Fitting an antibody to the acidic face of a small zinc finger

How does an antibody grip a surface where carboxylates lie among hydrophobic side chains? Acidic groups give up their water reluctantly and need polar partners in return, while the greasy patches beside them need cover. That is the problem posed by this bacterial YgiT-type zinc finger protein.

Target sequence: MTCFECGGEIIRKTTSFIMYDTDHKPVLFEDVEAGECTQCGEKYLDGHTVEKIEKILEGGASGSTREIKVPVISLAA

The starting design is an antibody Fv: VH: EVQLVESGGGLVQPGGSLRLSCAASGFVFSQYNMNWVRQAPGKGLEWVGFIRDKAKGETTEYSTSVKGRFTISRDNSKNTLYLQMNSLRAEDTAVYYCARSGQYEPAFFWGQGTLVTVSS VL: DIQMTQSPSSLSASVGDRVTITCRASSSSSWLHWYQQKPGKAPKLLIYDVSTLKSGVPSRFSGSGSGTDYTLTISSLQPEDFATYYCQQMYLPTLTFGQGTKLEIK

A model of the two together, with the target as the first chain:
């Protein structure tokens, strides 16, 4: 399987990533089975996984969630 | 729900210019690659080009049939995709569709299209 | 340019028939999608990447293939399946559609 972005080899692995919901709040997805390009790091999901994720980002399916605290550091002034 | 609404189509003379817009809603526009696809009357689909998402630097790619004449841009603050068409030719006559590529699965979600007619 | 060739270009069939549409790419790729377009409407996705059926698409639709040869199958044709079907391949840095297969009822 060949990466659309760079032509590199895609391997299957478990990964995590952040996407933003429609309120622009970050959501961390863990334990995602995905393809990942060994050259550029681009991730590839199957269509059913994408449908699940998009539903969640639109305030859809519930499930056990946990929250982590992330420090916010302003470099202004 | 995801919606894409194209506008700006119309009649234009050969050699002329036209700018199309695509208004997006129901998703975080800046996180997605956006495409233009056209379809001449009675013909098949032809990919025109795309613009990458914000994290990928909003770089563009074009089909050879339009490279140098068409420019794709986006305004993420307005959730709007643009197609600037210059040096228009009769063969550019088509319905122009806006399409979103999926994040991490590049299948398209399509708008309704807008008609561009290039004719004397 | 990458070329995608669909066969047949048009097809007449009866309700209940099994219909097979093929798509041949000029180079190998695993990123092949199938779209349905009804007259006067925008295309809509049927199948993600060769064989993964989009949610809400009837199970009579299926996809298969590998390398340069891919098929879309409708196991039992229904009246609402009259449409033009397109394959799409993604090949760095461009995307290409097949020329389409117009499916008509007898």

Every structure and binding outcome here is computed, and none has been measured. Numbering runs sequentially along each chain, with no antibody scheme, and antibody residues are marked heavy or light. Each variant is built on and compared with the current lead, initially the starting design. Substitutions come in groups, so explanations are inferences and cannot single out one change.

Problem: What does light T52Y/M90L/L92F, in CDR-L2 and CDR-L3, do to the starting design?

Solution: Predicted binding is reduced. Light Thr52 rests against target His48, a contact the bulkier tyrosine fails to hold. Light Leu90 covers target Phe4 as methionine did, and light Phe92 extends its reach to target Gly7. The added coverage apparently does not offset the loss on the helix.

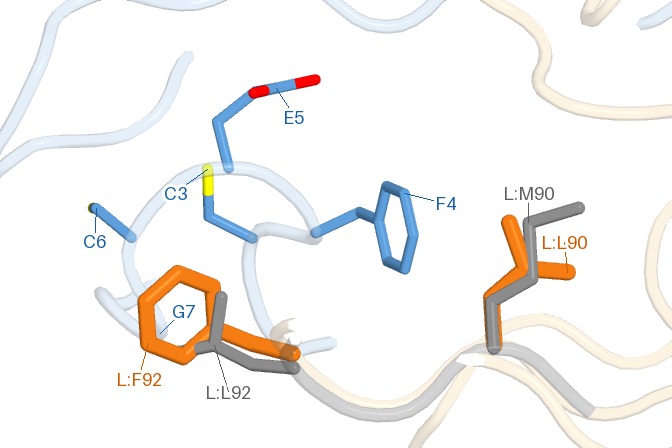
Light M90L/L92F beside target Cys3 through Gly7, with old side chains in gray, new ones in orange and target residues in blue. The close-ups each come from a single predicted structure, whose polar contacts are dashed; the discussion ignores those that don't recur across predictions.

Problem: How does heavy R100W with light Y48H/L95Y fare?

Solution: The calculation disfavors it. Heavy Arg100, in CDR-H3, forms a salt bridge with target Glu54, whereas tryptophan only leans on the acid. In the light framework, the shorter His48 loses tyrosine's hydrogen bond to target Glu51. Light Tyr95 still meets target Phe4, so the likely cost is leaving helix carboxylates without these partners.

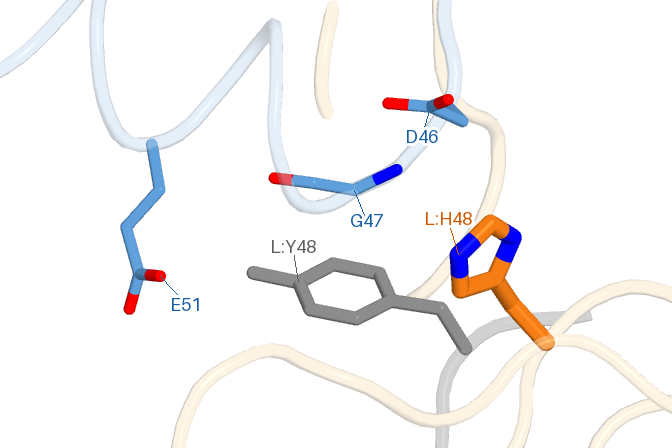
Light Y48H with target Asp46, Gly47 and Glu51.

Problem: What happens with heavy R100H and light D49Y/Y91P?

Solution: Predicted affinity decreases sharply, and the complex cannot be modelled with confidence. In the lead, light Asp49 and Tyr91 only graze target Met1 and Phe4, respectively. A short, mostly neutral histidine seems a poor substitute for heavy Arg100 opposite target Glu54, and proline could distort CDR-L3, but no reliable geometry supports either idea.

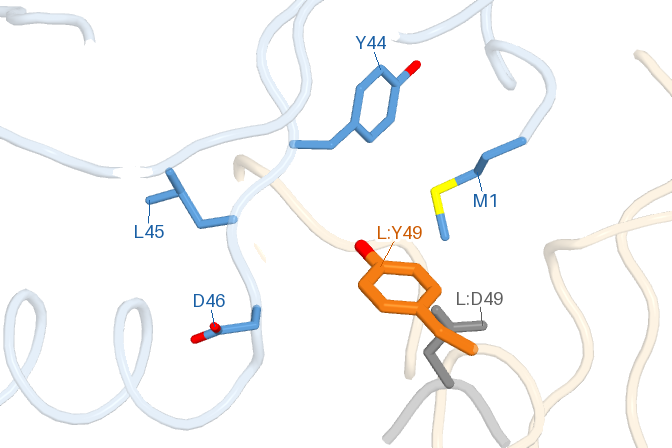
Light D49Y with target Met1, Tyr44, Leu45 and Asp46.

Problem: What about heavy K56L, in CDR-H2, together with light L92F?

Solution: This pair is expected to hurt. Heavy Lys56 lies along target Glu5 and pairs with Glu42, while leucine has no charge to offer and hardly reaches either. Light Phe92 keeps target Phe4 and Glu5 but lets go of Cys6. The missing salt bridge is a plausible cause.

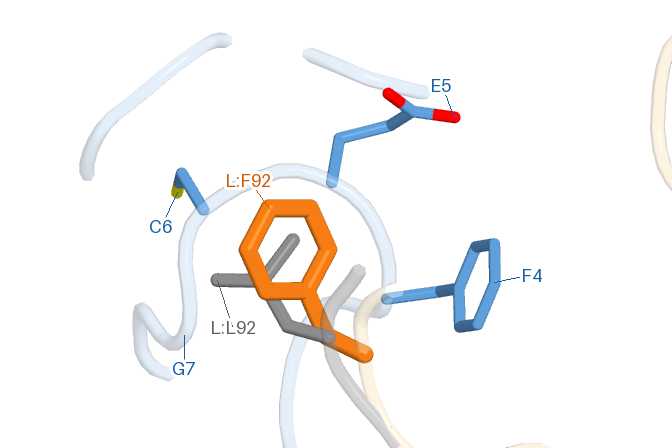
Light L92F with target Phe4, Glu5, Cys6 and Gly7.

Problem: How does the calculation treat light Y91N/P93V, both in CDR-L3?

Solution: Predicted binding is improved, and this variant becomes the current lead. Light Pro93 only brushes target Phe4. Valine settles against Phe4 and Glu5 and forms a main-chain hydrogen bond with Phe4. Proline has no amide hydrogen to donate, so replacing it may free the backbone to pair. Light Asn91 stays peripheral.

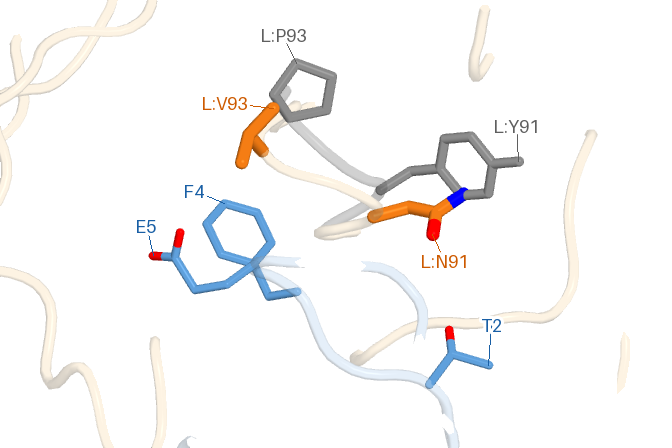
Light Y91N/P93V with target Thr2, Phe4 and Glu5.

Problem: What follows from heavy Q31Y/Y104A with light L53I?

Solution: Predicted affinity falls steeply. Heavy Tyr104, in CDR-H3, spreads across target Phe17, Met19, Lys43 and Leu45 and pairs with the Leu45 backbone. Alanine touches only Tyr44 and Leu45 and loses that pairing, probably leaving a hydrophobic patch poorly filled. Heavy Tyr31 and light Ile53 also drop hydrogen bonds, to target Tyr20 and His48 respectively.

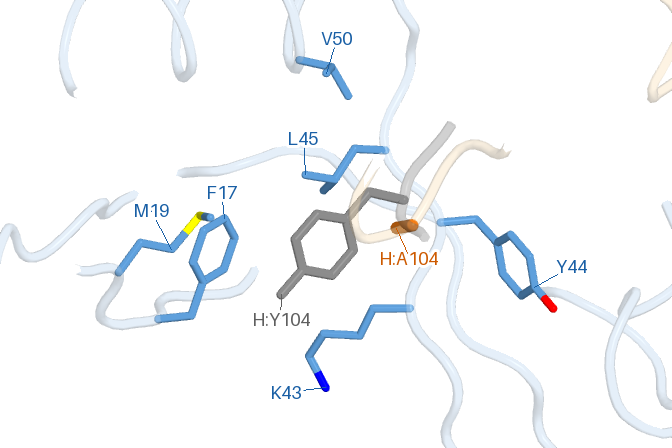
Heavy Y104A with target Phe17, Met19, Lys43, Tyr44, Leu45 and Val50.

Problem: Where does heavy Y32G with light L53E/V93L leave the design?

Solution: It is disfavored by the calculation. Both light substitutions preserve their backbone hydrogen bonds, position 53 to target His48 and position 93 to target Phe4. The clearer change is in CDR-H1, where glycine removes the hydrogen bond from heavy Tyr32 to target Glu54. Light Glu53 also adds negative charge near an acidic helix.

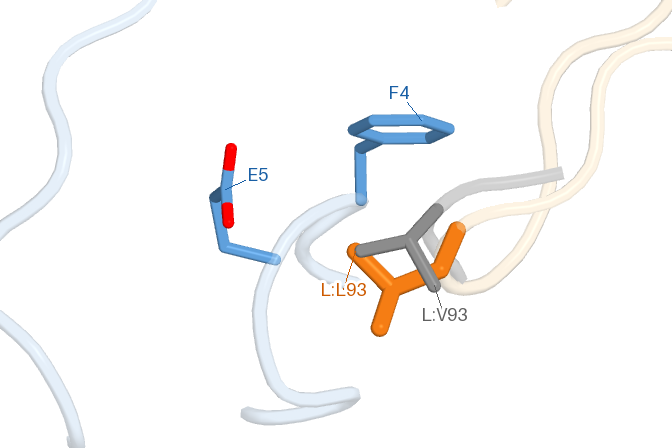
Light V93L with target Phe4 and Glu5.

Problem: What is the effect of heavy Y32F with light Y48N/L92H?

Solution: Predicted binding is greatly reduced. Heavy Phe32 lacks the hydroxyl that bonded to target Glu54, and light Asn48 falls short of target Glu51. Heavy Gln31 also loses target Tyr20. Light His92 gains hydrogen bonds to the backbone of target Phe4, Glu5 and Gly7, but these apparently cannot make up for the losses.

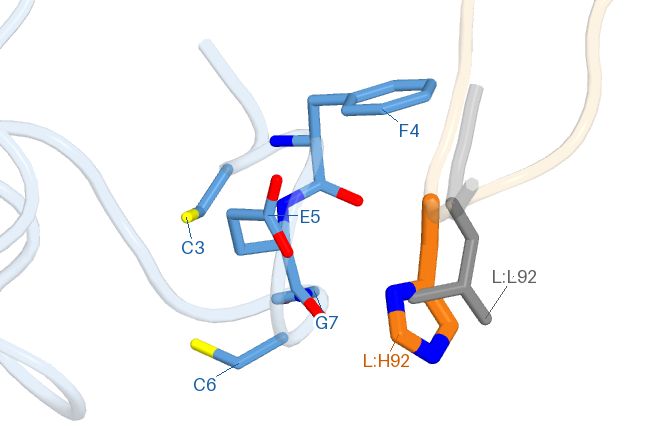
Light L92H with target Cys3 through Gly7.

Problem: How does heavy K56R with light N91Y/L92K compare?

Solution: The calculation favors it, making it the new lead. Heavy Arg56 keeps the salt bridge to target Glu42, and the restored light Tyr91 rests on target Thr2. Light Leu92 touched only target Cys6, whereas lysine lies along Cys6 and Gly7 and pairs main chain to main chain with Phe4. Its charge may suit the acidic surroundings, though it forms no salt bridge.

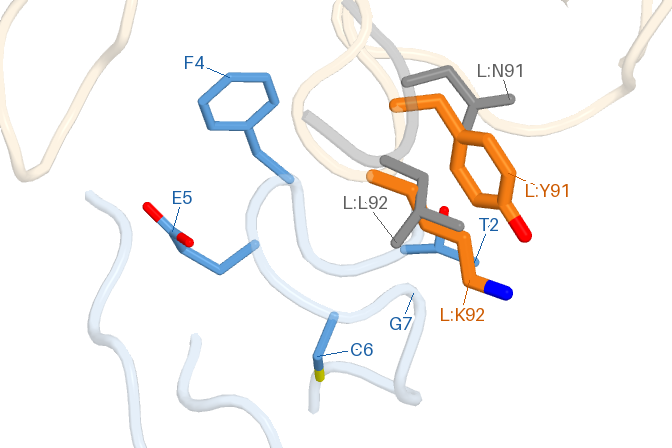
Light N91Y/L92K with target Thr2 and Phe4 through Gly7.

Problem: What do two asparagines in CDR-L2, light T52N/K54N, bring?

Solution: They are expected to hurt badly. Light Asn52 gives up threonine's contact with target His48, and neutral light Asn54 cannot replace lysine's salt bridge to target Glu51. Neighboring light Tyr48 and Leu53 lose their hydrogen bonds too, suggesting that the whole loop's hold on the helix loosens.

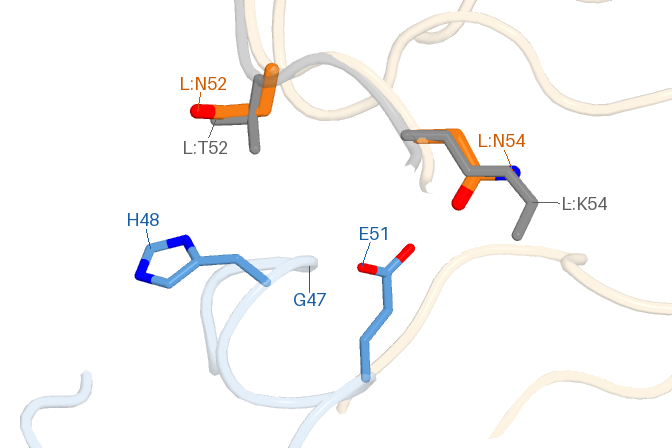
Light T52N/K54N with target Gly47, His48 and Glu51.

Problem: What comes of heavy G102L/E105N, in CDR-H3, with light V93G?

Solution: Predicted affinity increases, and the variant takes over as lead. Heavy Gly102 made no lasting contact, but leucine covers target Val50, which heavy Glu105 had touched. Heavy Asn105 now bonds to the backbone of target Leu45. The arrangement plausibly helps by giving Val50 a hydrophobic partner and removing an acid from an acidic neighborhood. Light Gly93 keeps the main-chain bond to target Phe4 without any side chain.

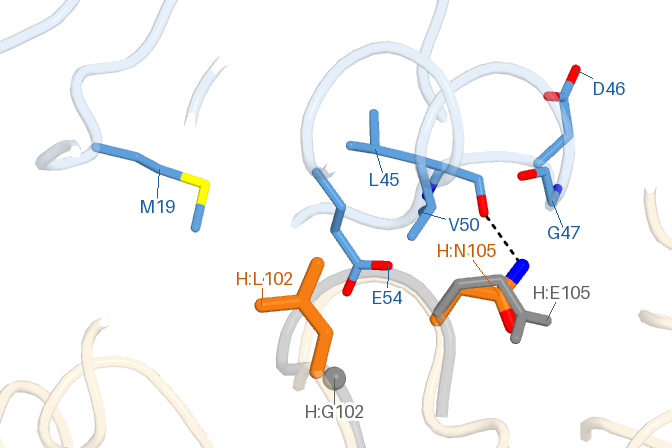
Heavy G102L/E105N with target Met19, Leu45, Asp46, Gly47, Val50 and Glu54.

Problem: How does heavy F27L/F50M/Q103G perform?

Solution: Predicted binding is reduced. Heavy Gln103 hydrogen-bonds to target Glu5 and lies against Glu42, and glycine does neither. Heavy Met50 still covers target Phe4, and heavy position 27 remains marginal. Heavy Tyr32 also loses target Glu54, so lost polar contacts seem the likeliest cause.

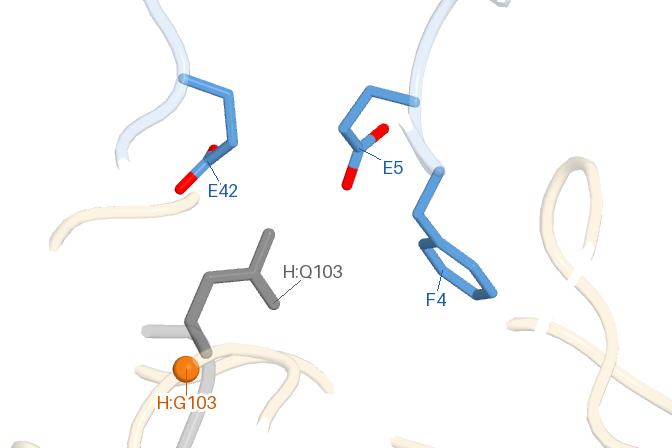
Heavy Q103G with target Phe4, Glu5 and Glu42.

Problem: What does heavy N105H with light S30L, in CDR-L1, change?

Solution: This variant is disfavored by the calculation. Heavy His105 keeps the bond to the target Leu45 backbone and adds packing on Leu45, Asp46 and Val50. However, light Leu30 trades serine's hydrogen bond to the target Thr2 backbone for contact with Met1, and heavy Gln103 loses its bond to target Glu5. The extra packing may be worth less than those bonds.

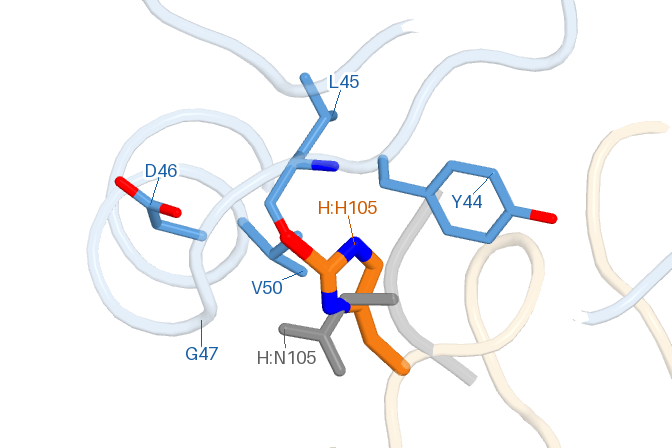
Heavy N105H with target Tyr44 through Gly47 and Val50.

Problem: What results from heavy Y32K with light Y48G/Y91D?

Solution: Predicted affinity decreases. Heavy Lys32 replaces tyrosine's hydrogen bond with salt bridges to target Glu54 and Glu58, which looks like a good match. But light Gly48 abandons target Gly47 and Glu51, and heavy Tyr104 slips off target Phe17 and Lys43. Light Asp91 stays at the fringe. Any benefit from the lysine may be masked.

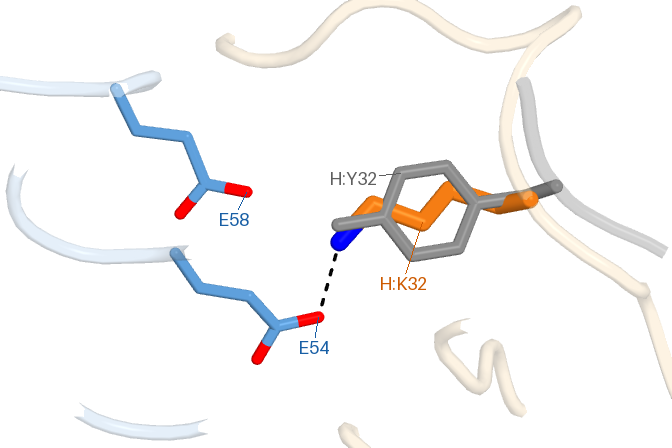
Heavy Y32K with target Glu54 and Glu58.

Problem: And how does heavy R56K/N105S do?

Solution: The calculation disfavors it. Heavy Lys56 still pairs with target Glu42, but the shorter heavy Ser105 touches target Val50 instead of bonding to the Leu45 backbone. Heavy Tyr32 and Gln103 also lose their hydrogen bonds to target Glu54 and Glu5, hinting at a wider shift in the loops.

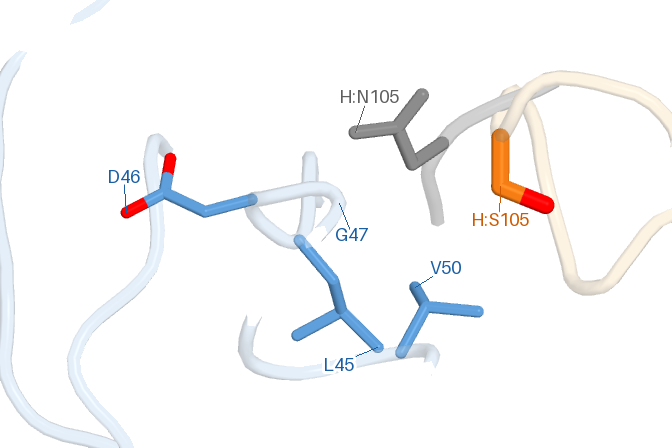
Heavy N105S with target Leu45, Asp46, Gly47 and Val50.

The best design overall carries heavy K56R/G102L/E105N and light L92K/P93G, with light position 91 back at tyrosine. Its predicted binding is far better than that of the start, and its interface is modelled with confidence.

Final sequence: VH: EVQLVESGGGLVQPGGSLRLSCAASGFVFSQYNMNWVRQAPGKGLEWVGFIRDKARGETTEYSTSVKGRFTISRDNSKNTLYLQMNSLRAEDTAVYYCARSLQYNPAFFWGQGTLVTVSS VL: DIQMTQSPSSLSASVGDRVTITCRASSSSSWLHWYQQKPGKAPKLLIYDVSTLKSGVPSRFSGSGSGTDYTLTISSLQPEDFATYYCQQMYKGTLTFGQGTKLEIK

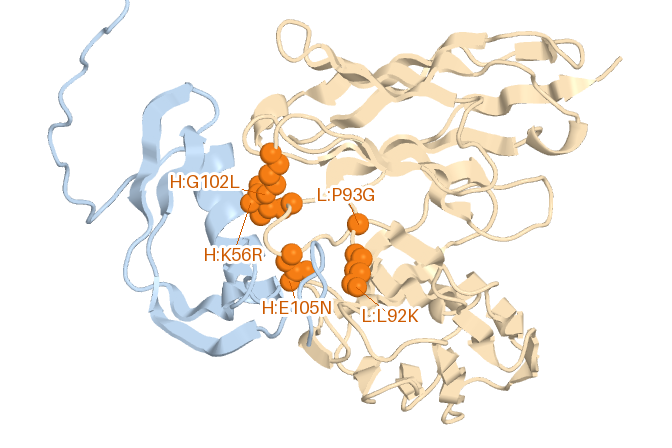
The final complex, with the target in pale blue, the antibody in pale orange and side chains that differ from the start as orange spheres.

The predictions favor a binder that gives this target's glutamates polar partners. That means positive side chains at heavy 52 for Glu5, heavy 56 for Glu42, heavy 100 for Glu54 and Glu58, and light 54 for Glu51. Hydrogen bonds from heavy Tyr32, heavy Gln103 and light Tyr48 complete the set.

Between the acids, the modelled interface relies on hydrophobic cover: heavy Tyr104 over target Phe17, Met19 and Leu45, heavy Leu102 on target Val50, and heavy Phe50 with light Trp31, Met90 and Leu95 around target Phe4. The target's exposed backbone is met by heavy Gln31 and Asn105, light Ser30, and the main chain of light Lys92 and Gly93.

The calculations argue against proline at light 93, shrinking heavy Tyr104 or light Tyr48, replacing the compact light Thr52, and trading a salt bridge or hydrogen bond for bulk alone, although each of these was tested only alongside other substitutions.